Researcher: Which surface of the target does this minibinder cover? The target is a YdeI/OmpD-associated family protein from Streptomyces anulatus.

Target sequence: MRPVGIAVFEARDRDREEKPVWEFDAAQLARFQAEPRAWEWFSGQAPSYRKSAIHYVISAKRDETRERRLDQLIADSLEGVRLKQFRRPGT

Starting binder, 68 residues: QNASEDEAYFMLFSEVFYIVYRYRKEGLSEDEFERRIRELRRIAEEIFGNDPAVIRQFDDFVRDALAN

The predicted pose of the binder on its target:
Amino acid sequence: MRPVGIAVFEARDRDREEKPVWEFDAAQLARFQAEPRAWEWFSGQAPSYRKSAIHYVISAKRDETRERRLDQLIADSLEGVRLKQFRRPGT
Amino acid sequence: QNASEDEAYFMLFSEVFYIVYRYRKEGLSEDEFERRIRELRRIAEEIFGNDPAVIRQFDDFVRDALAN
Repeated sequence: MRPVGIAVFEARDRDREEKPVWEFDAAQLARFQAEPRAWEWFSGQAPSYRKSAIHYVISAKRDETRERRLDQLIADSLEGVRLKQFRRPGT
Repeated sequence: QNASEDEAYFMLFSEVFYIVYRYRKEGLSEDEFERRIRELRRIAEEIFGNDPAVIRQFDDFVRDALAN
């Protein structure tokens, strides 16, 4: 059975602009990979989630904010959960 | 929560974050921003019904994303 919400969302998005490719820089990648359990969990997530999580980290203007967001992402990945803003309340 | 609703939640909120980013960084007009957020809010209501925790989190998330 196809999820209704996903089908509705996909139909609305098919004419949208292409989203940028978001990637960690080398230092960010090395820092994430230094926590291999977090990195393994994150790498196993759906491509759409990985892209959105990367965007959340790298879109911040200030270095301090990017570092804090990466710390948050690594900590959540160690716990095997997605970033809070992308989880339904009560989970 | 079933997996399809969890994925729908993620996709919806990921799109909210992207639209806010475009408004703040890429010159999306205020009128277009408001139109897109209103439509996403309608979709949230359709998928999650009258769950006030989801709708409250939607409004809080838009506000927080605009501030950061």

Modeller: Mainly through its first helix, the binder covers the target's helical face from Ser48 to Ser59, the stretch from Arg82 to Thr91, and parts of the N-terminal region. All structures and outcomes here are computed, not measured.

Researcher: How does M11L change affinity for the target?

Modeller: It probably raises it, so this becomes the working design. In helix 1, binder Met11 rests against target Phe9, whereas leucine meets target Val8. The pose shifts, and binder Ser14 loses its hydrogen bond to target Ser52. The branched side chain may fit this nonpolar patch better.

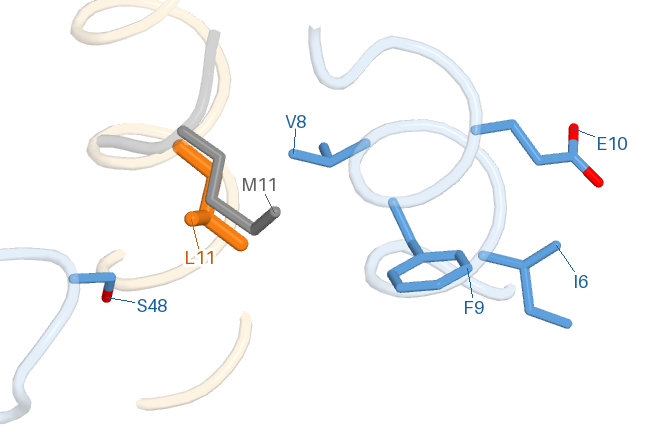
M11L, with the old side chain gray, the new one orange, and target residues including Val8 and Phe9 blue. Only one of the repeated predictions is pictured each time, with dashes for its possible hydrogen bonds; the text goes by what most predictions agree on, which may be fewer bonds.

Researcher: Is the F10I+R36Y+V54E candidate a poorer binder than the working design?

Modeller: Yes, it is predicted to be far poorer. Binder Phe10, in helix 1, nestles among target Ser48, Tyr49, Ser52 and Phe86, and isoleucine no longer reaches Ser52. R36Y in helix 2 removes a salt bridge to target Asp13, while V54E in helix 3 adds one to target Arg88. The pose also moves, and no single mutation can be blamed.

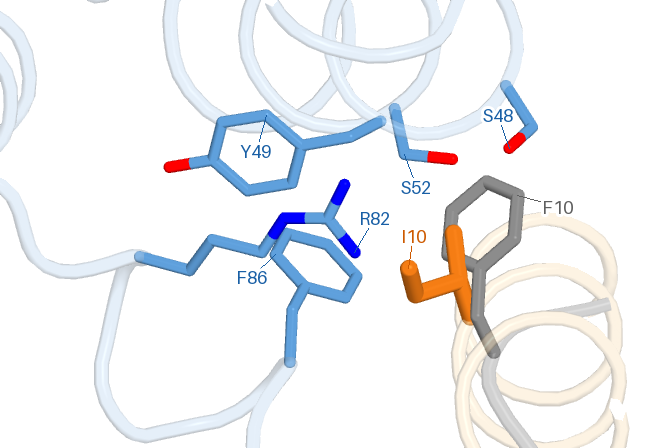
F10I beside target Ser48, Tyr49, Ser52 and Phe86.

Researcher: Does F17I+E46K make it a weaker binder?

Modeller: Yes, much weaker in the predictions. Binder position 17, in helix 1, trades target Tyr56 for His55 and Phe86. Position 46, in helix 2, loses only glancing contact with target Arg2 and Ala7. Losing the aromatic ring is a plausible cause, though the pair cannot establish that.

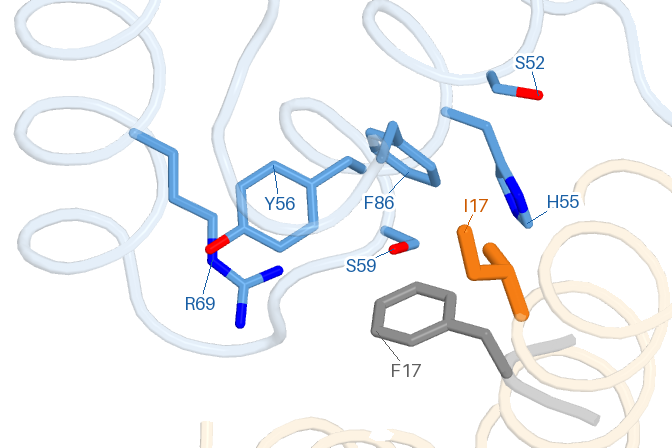
F17I beside target His55, Tyr56 and Phe86.

Researcher: Should I expect E5L+E46R to leave binding intact, or change it?

Modeller: Expect a change for the better, and both mutations carry forward. Binder Leu5, in helix 1, lies against target Arg88, replacing glutamate's salt bridge. That arginine gains a bridge to binder Asp6 and loses one to binder Asp51. Binder Arg46 only grazes target Ala7. Nonpolar packing beside a charge partner may suit Arg88, but neither mutation is isolated.

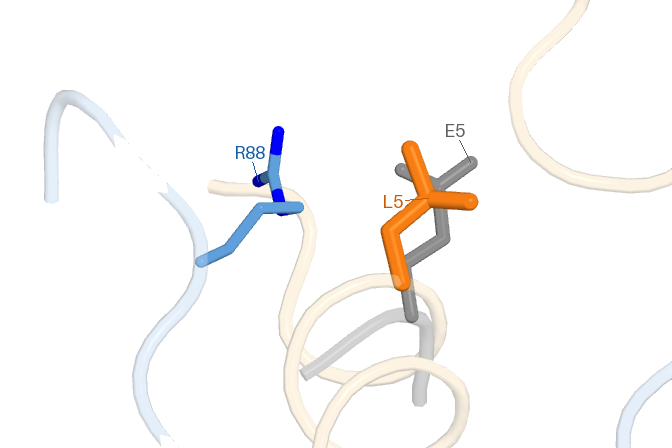
E5L beside target Arg88.

Researcher: What does Y18R do to affinity?

Modeller: It is predicted to lower it sharply. Binder Tyr18, in helix 1, leans on target Lys19 and Trp22, while arginine finds no lasting partner. The pose shifts, and binder Glu15 loses its salt bridge to Lys19. A flexible positive side chain seems a poor substitute for a ring near that lysine.

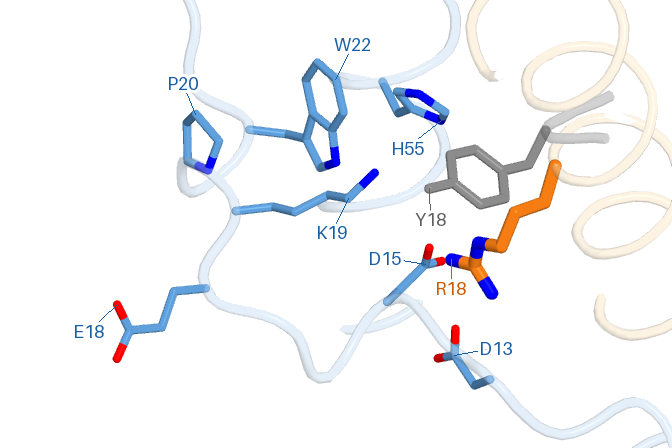
Y18R with target Lys19, Pro20 and Trp22.

Researcher: Is the F10N candidate a poorer binder than the working design?

Modeller: Yes, far poorer, as modelled. Binder Asn10 keeps target Ser48 and makes a backbone hydrogen bond with Ser52, but gives up Tyr49 and Phe86. A small polar group apparently cannot replace a ring between these target aromatics.

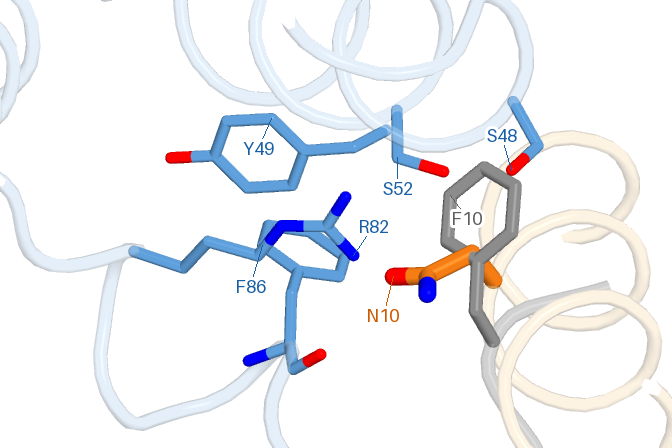
F10N among target Ser48, Tyr49, Ser52 and Phe86.

Researcher: Does F13A+Y21L+A67L weaken binding?

Modeller: No, predicted binding is stronger, and all three join the working design. In helix 1, binder Ala13 still touches target Phe86, and Leu21 keeps tyrosine's partners, target His55 and Ser59. In helix 3, binder Leu67 brushes target Lys61, where alanine has no stable contact. Binder Ser14 regains its hydrogen bond to target Ser52. Smaller side chains may let helix 1 settle better, but the credit belongs to the set.

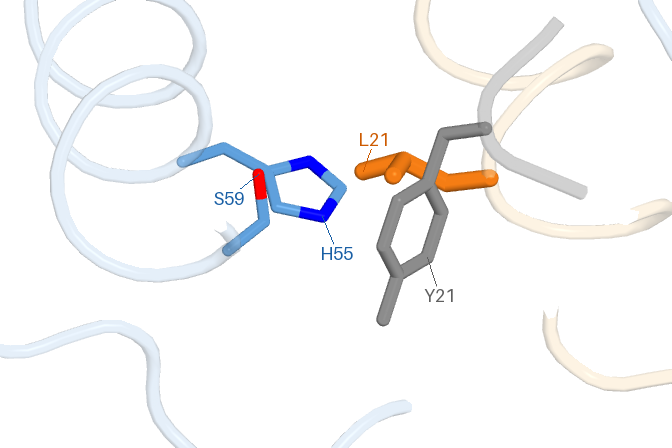
Y21L beside target His55 and Ser59.

Researcher: Should I expect F17E to preserve binding, or change it?

Modeller: Expect a large change for the worse. Binder Phe17 contacts target His55 and Tyr56, while glutamate keeps only Tyr56. Binder Phe61 also comes away from target Tyr56 and Phe86. Burying a charge in this aromatic cluster is probably costly.

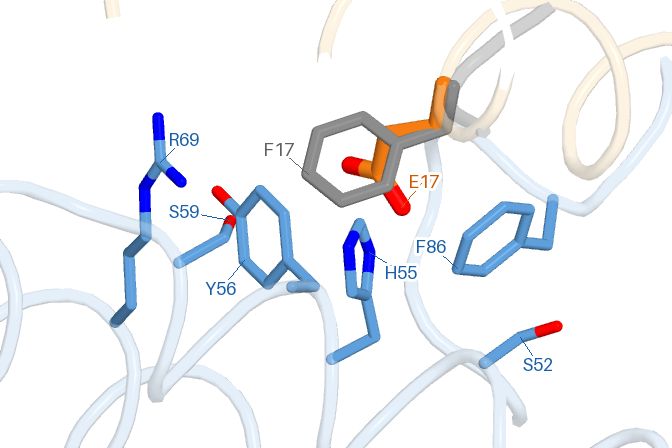
F17E with target His55, Tyr56 and Phe86.

Researcher: How does L66I affect affinity?

Modeller: It is expected to lower it. Binder Leu66, in helix 3, just reaches target Lys61, and isoleucine does not. The backbone hydrogen bond between binder Asn68 and that lysine also disappears. Isoleucine branches close to the backbone, which may unsettle the end of the helix.

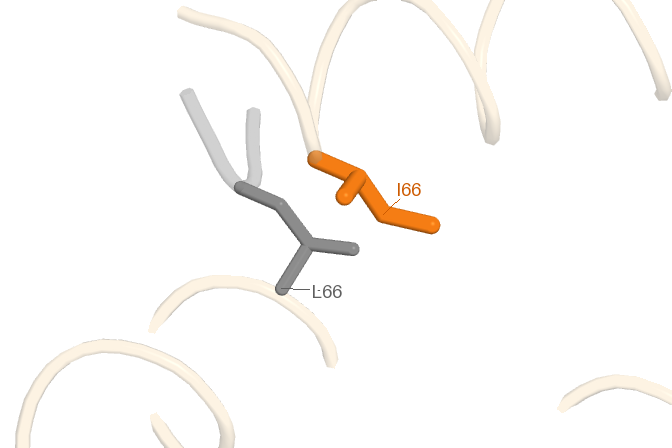
L66I, with no target residue near enough to be drawn.

Researcher: Does the D6E+F17Y+I47V candidate bind more poorly than the working design?

Modeller: Yes, it is predicted to. Binder position 6 keeps its salt bridge to target Arg88, and position 47 stays against target Val4. Binder Tyr17 adds target Phe86 to His55 and Tyr56, but binder Phe61 loses Tyr56 and Phe86. The added hydroxyl may disturb that cluster, although the other mutations could contribute.

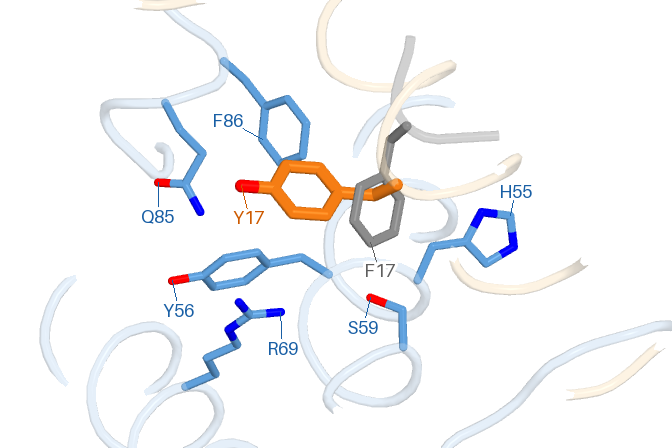
F17Y among target His55, Tyr56, Gln85 and Phe86.

Researcher: Does Y9E make it a weaker binder?

Modeller: Yes, it is expected to be far weaker. Binder Tyr9, in helix 1, lies across target Phe86, Arg87, Arg88 and Pro89. With glutamate, the binder cannot be placed reliably, so its new contacts are unknown. The broad ring presumably offers more than a negative charge near those arginines.

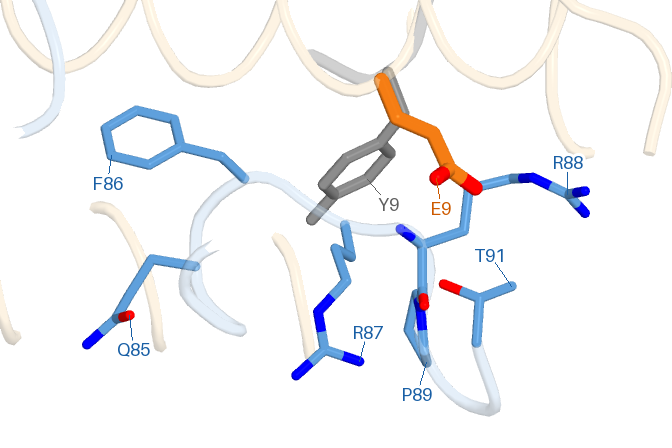
Y9E, overlaid on the working design's pose, with target Phe86, Arg87, Arg88 and Pro89.

Researcher: Would A8E leave binding intact, or change it?

Modeller: Expect it to stay about intact, and the working design remains as it is. Binder Ala8, in helix 1, touches target Val4, while glutamate meets target Pro3 and Ile6 in a shifted pose. This region seems to accept alternative arrangements.

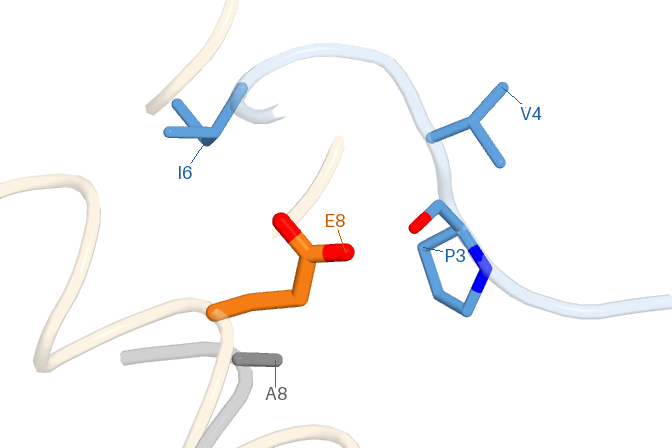
A8E beside target Pro3, Val4 and Ile6.

Researcher: How does I47E change affinity?

Modeller: Predicted affinity stays about the same, and the mutation is not kept. Binder position 47, in helix 2, contacts target Val4 with either side chain, suggesting little need for a hydrophobic residue there.

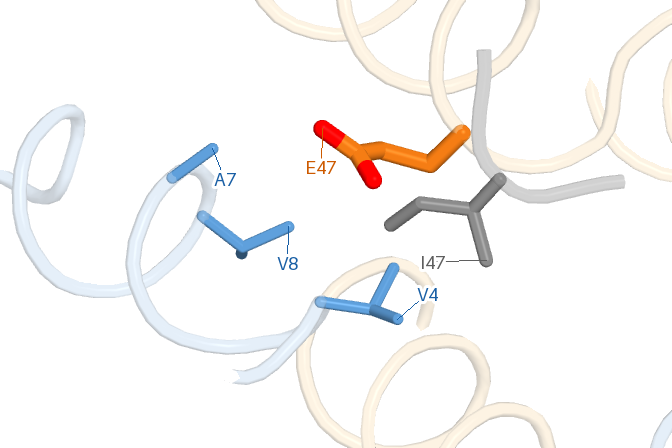
I47E with target Val4, Ala7 and Val8.

Researcher: Is the R46L candidate a poorer binder than the working design?

Modeller: No, it is predicted to be roughly equivalent, and binder Arg46 stays. Neither side chain holds a steady contact with the target. That hints that E5L matters more in the earlier pair, though removing binder Glu46 could also have helped.

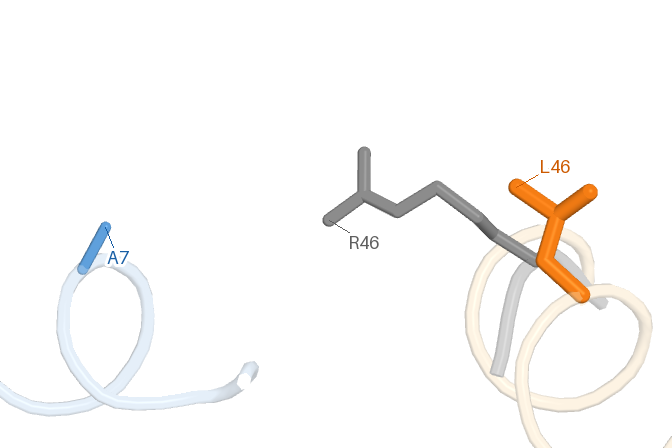
R46L near target Ala7.

Researcher: Does Y18F weaken binding?

Modeller: No, modelled binding is stronger, and the mutation is kept. Binder Tyr18 by now rests on target Arg16, whereas phenylalanine lies against Lys51, Ser52 and His55 on the target's helix. Without a hydroxyl needing water or a hydrogen-bond partner, the ring may settle there more easily.

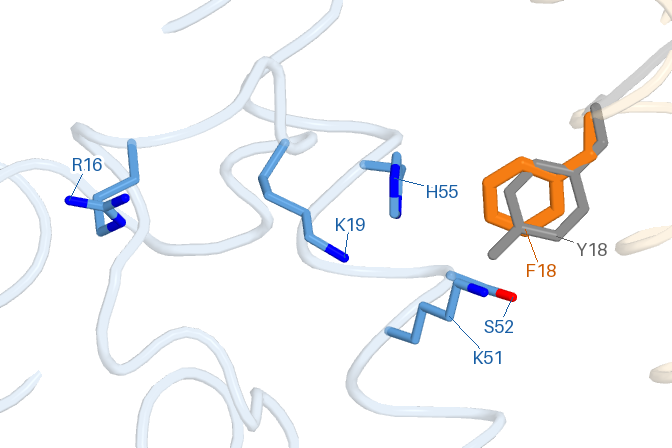
Y18F with target Arg16, Lys51, Ser52 and His55.

Researcher: Should I expect D6Q+E7W+Y9D to leave binding intact, or change it?

Modeller: Expect a large change for the worse, so none of the three is kept. In helix 1 of the working design, binder Asp6 and Glu7 form salt bridges with target Arg88 and Arg82 respectively, and binder Tyr9 covers target Phe86 through Pro89. The candidate has no dependable placement from which to read new contacts. Losing the ring may be enough, as Y9E suggests, but removing the two charge partners could add to the cost.

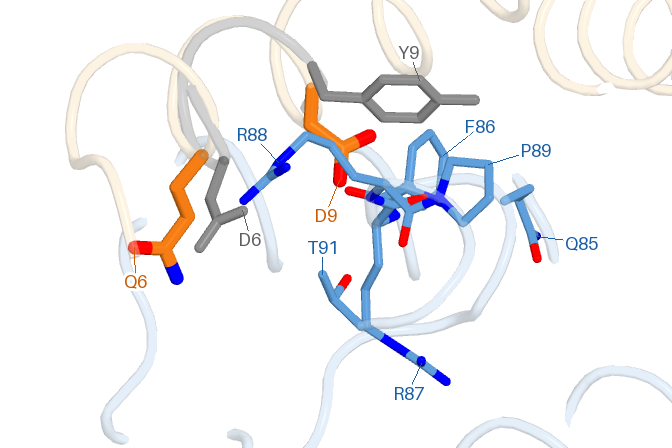
Y9D and D6Q, overlaid on the working design's pose, with target Phe86, Arg87, Arg88 and Pro89.

Researcher: Which design comes out best overall?

Modeller: The one carrying E5L+M11L+F13A+Y18F+Y21L+E46R+A67L. It is predicted to bind far better than the starting design, with a confidently modelled interface.

Its sequence: QNASLDEAYFLLASEVFFIVLRYRKEGLSEDEFERRIRELRRIAERIFGNDPAVIRQFDDFVRDALLN

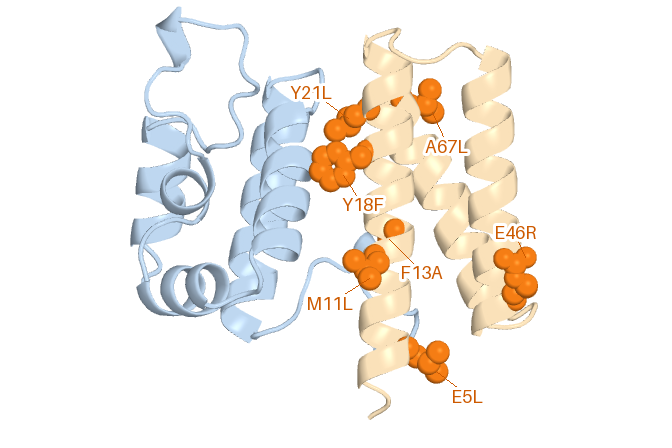
The final complex, with the target pale blue, the binder pale orange, and side chains that differ from the start as orange spheres.

Researcher: So what does this target want from a binder?

Modeller: The predictions favor an aromatic face on helix 1. Binder Tyr9 covers target Phe86 through Pro89, binder Phe10 meets target Tyr49 and Phe86, binder Phe17 meets target His55 and Tyr56, and binder Phe18 meets target Lys51, Ser52 and His55. Rings are not needed everywhere: leucine is favored at binder position 11, and Leu5, Ala13 and Leu21 do well within their combinations.

Around that face, binder Asp6, Glu7 and Asp64 pair with target Arg88, Arg82 and Arg69 respectively, binder Ser14 hydrogen-bonds to target Ser52, and binder Phe61 joins the aromatic cluster, though no candidate isolates their contributions. Binder positions 8, 46 and 47 appear tolerant.

The predictions argue against replacing the rings at binder positions 9, 10, 17 and 18 with charged or small polar side chains, and against isoleucine at 66. Isoleucine at 10 or 17 and tyrosine at 17 also look unfavorable, with less certainty because each comes with other mutations.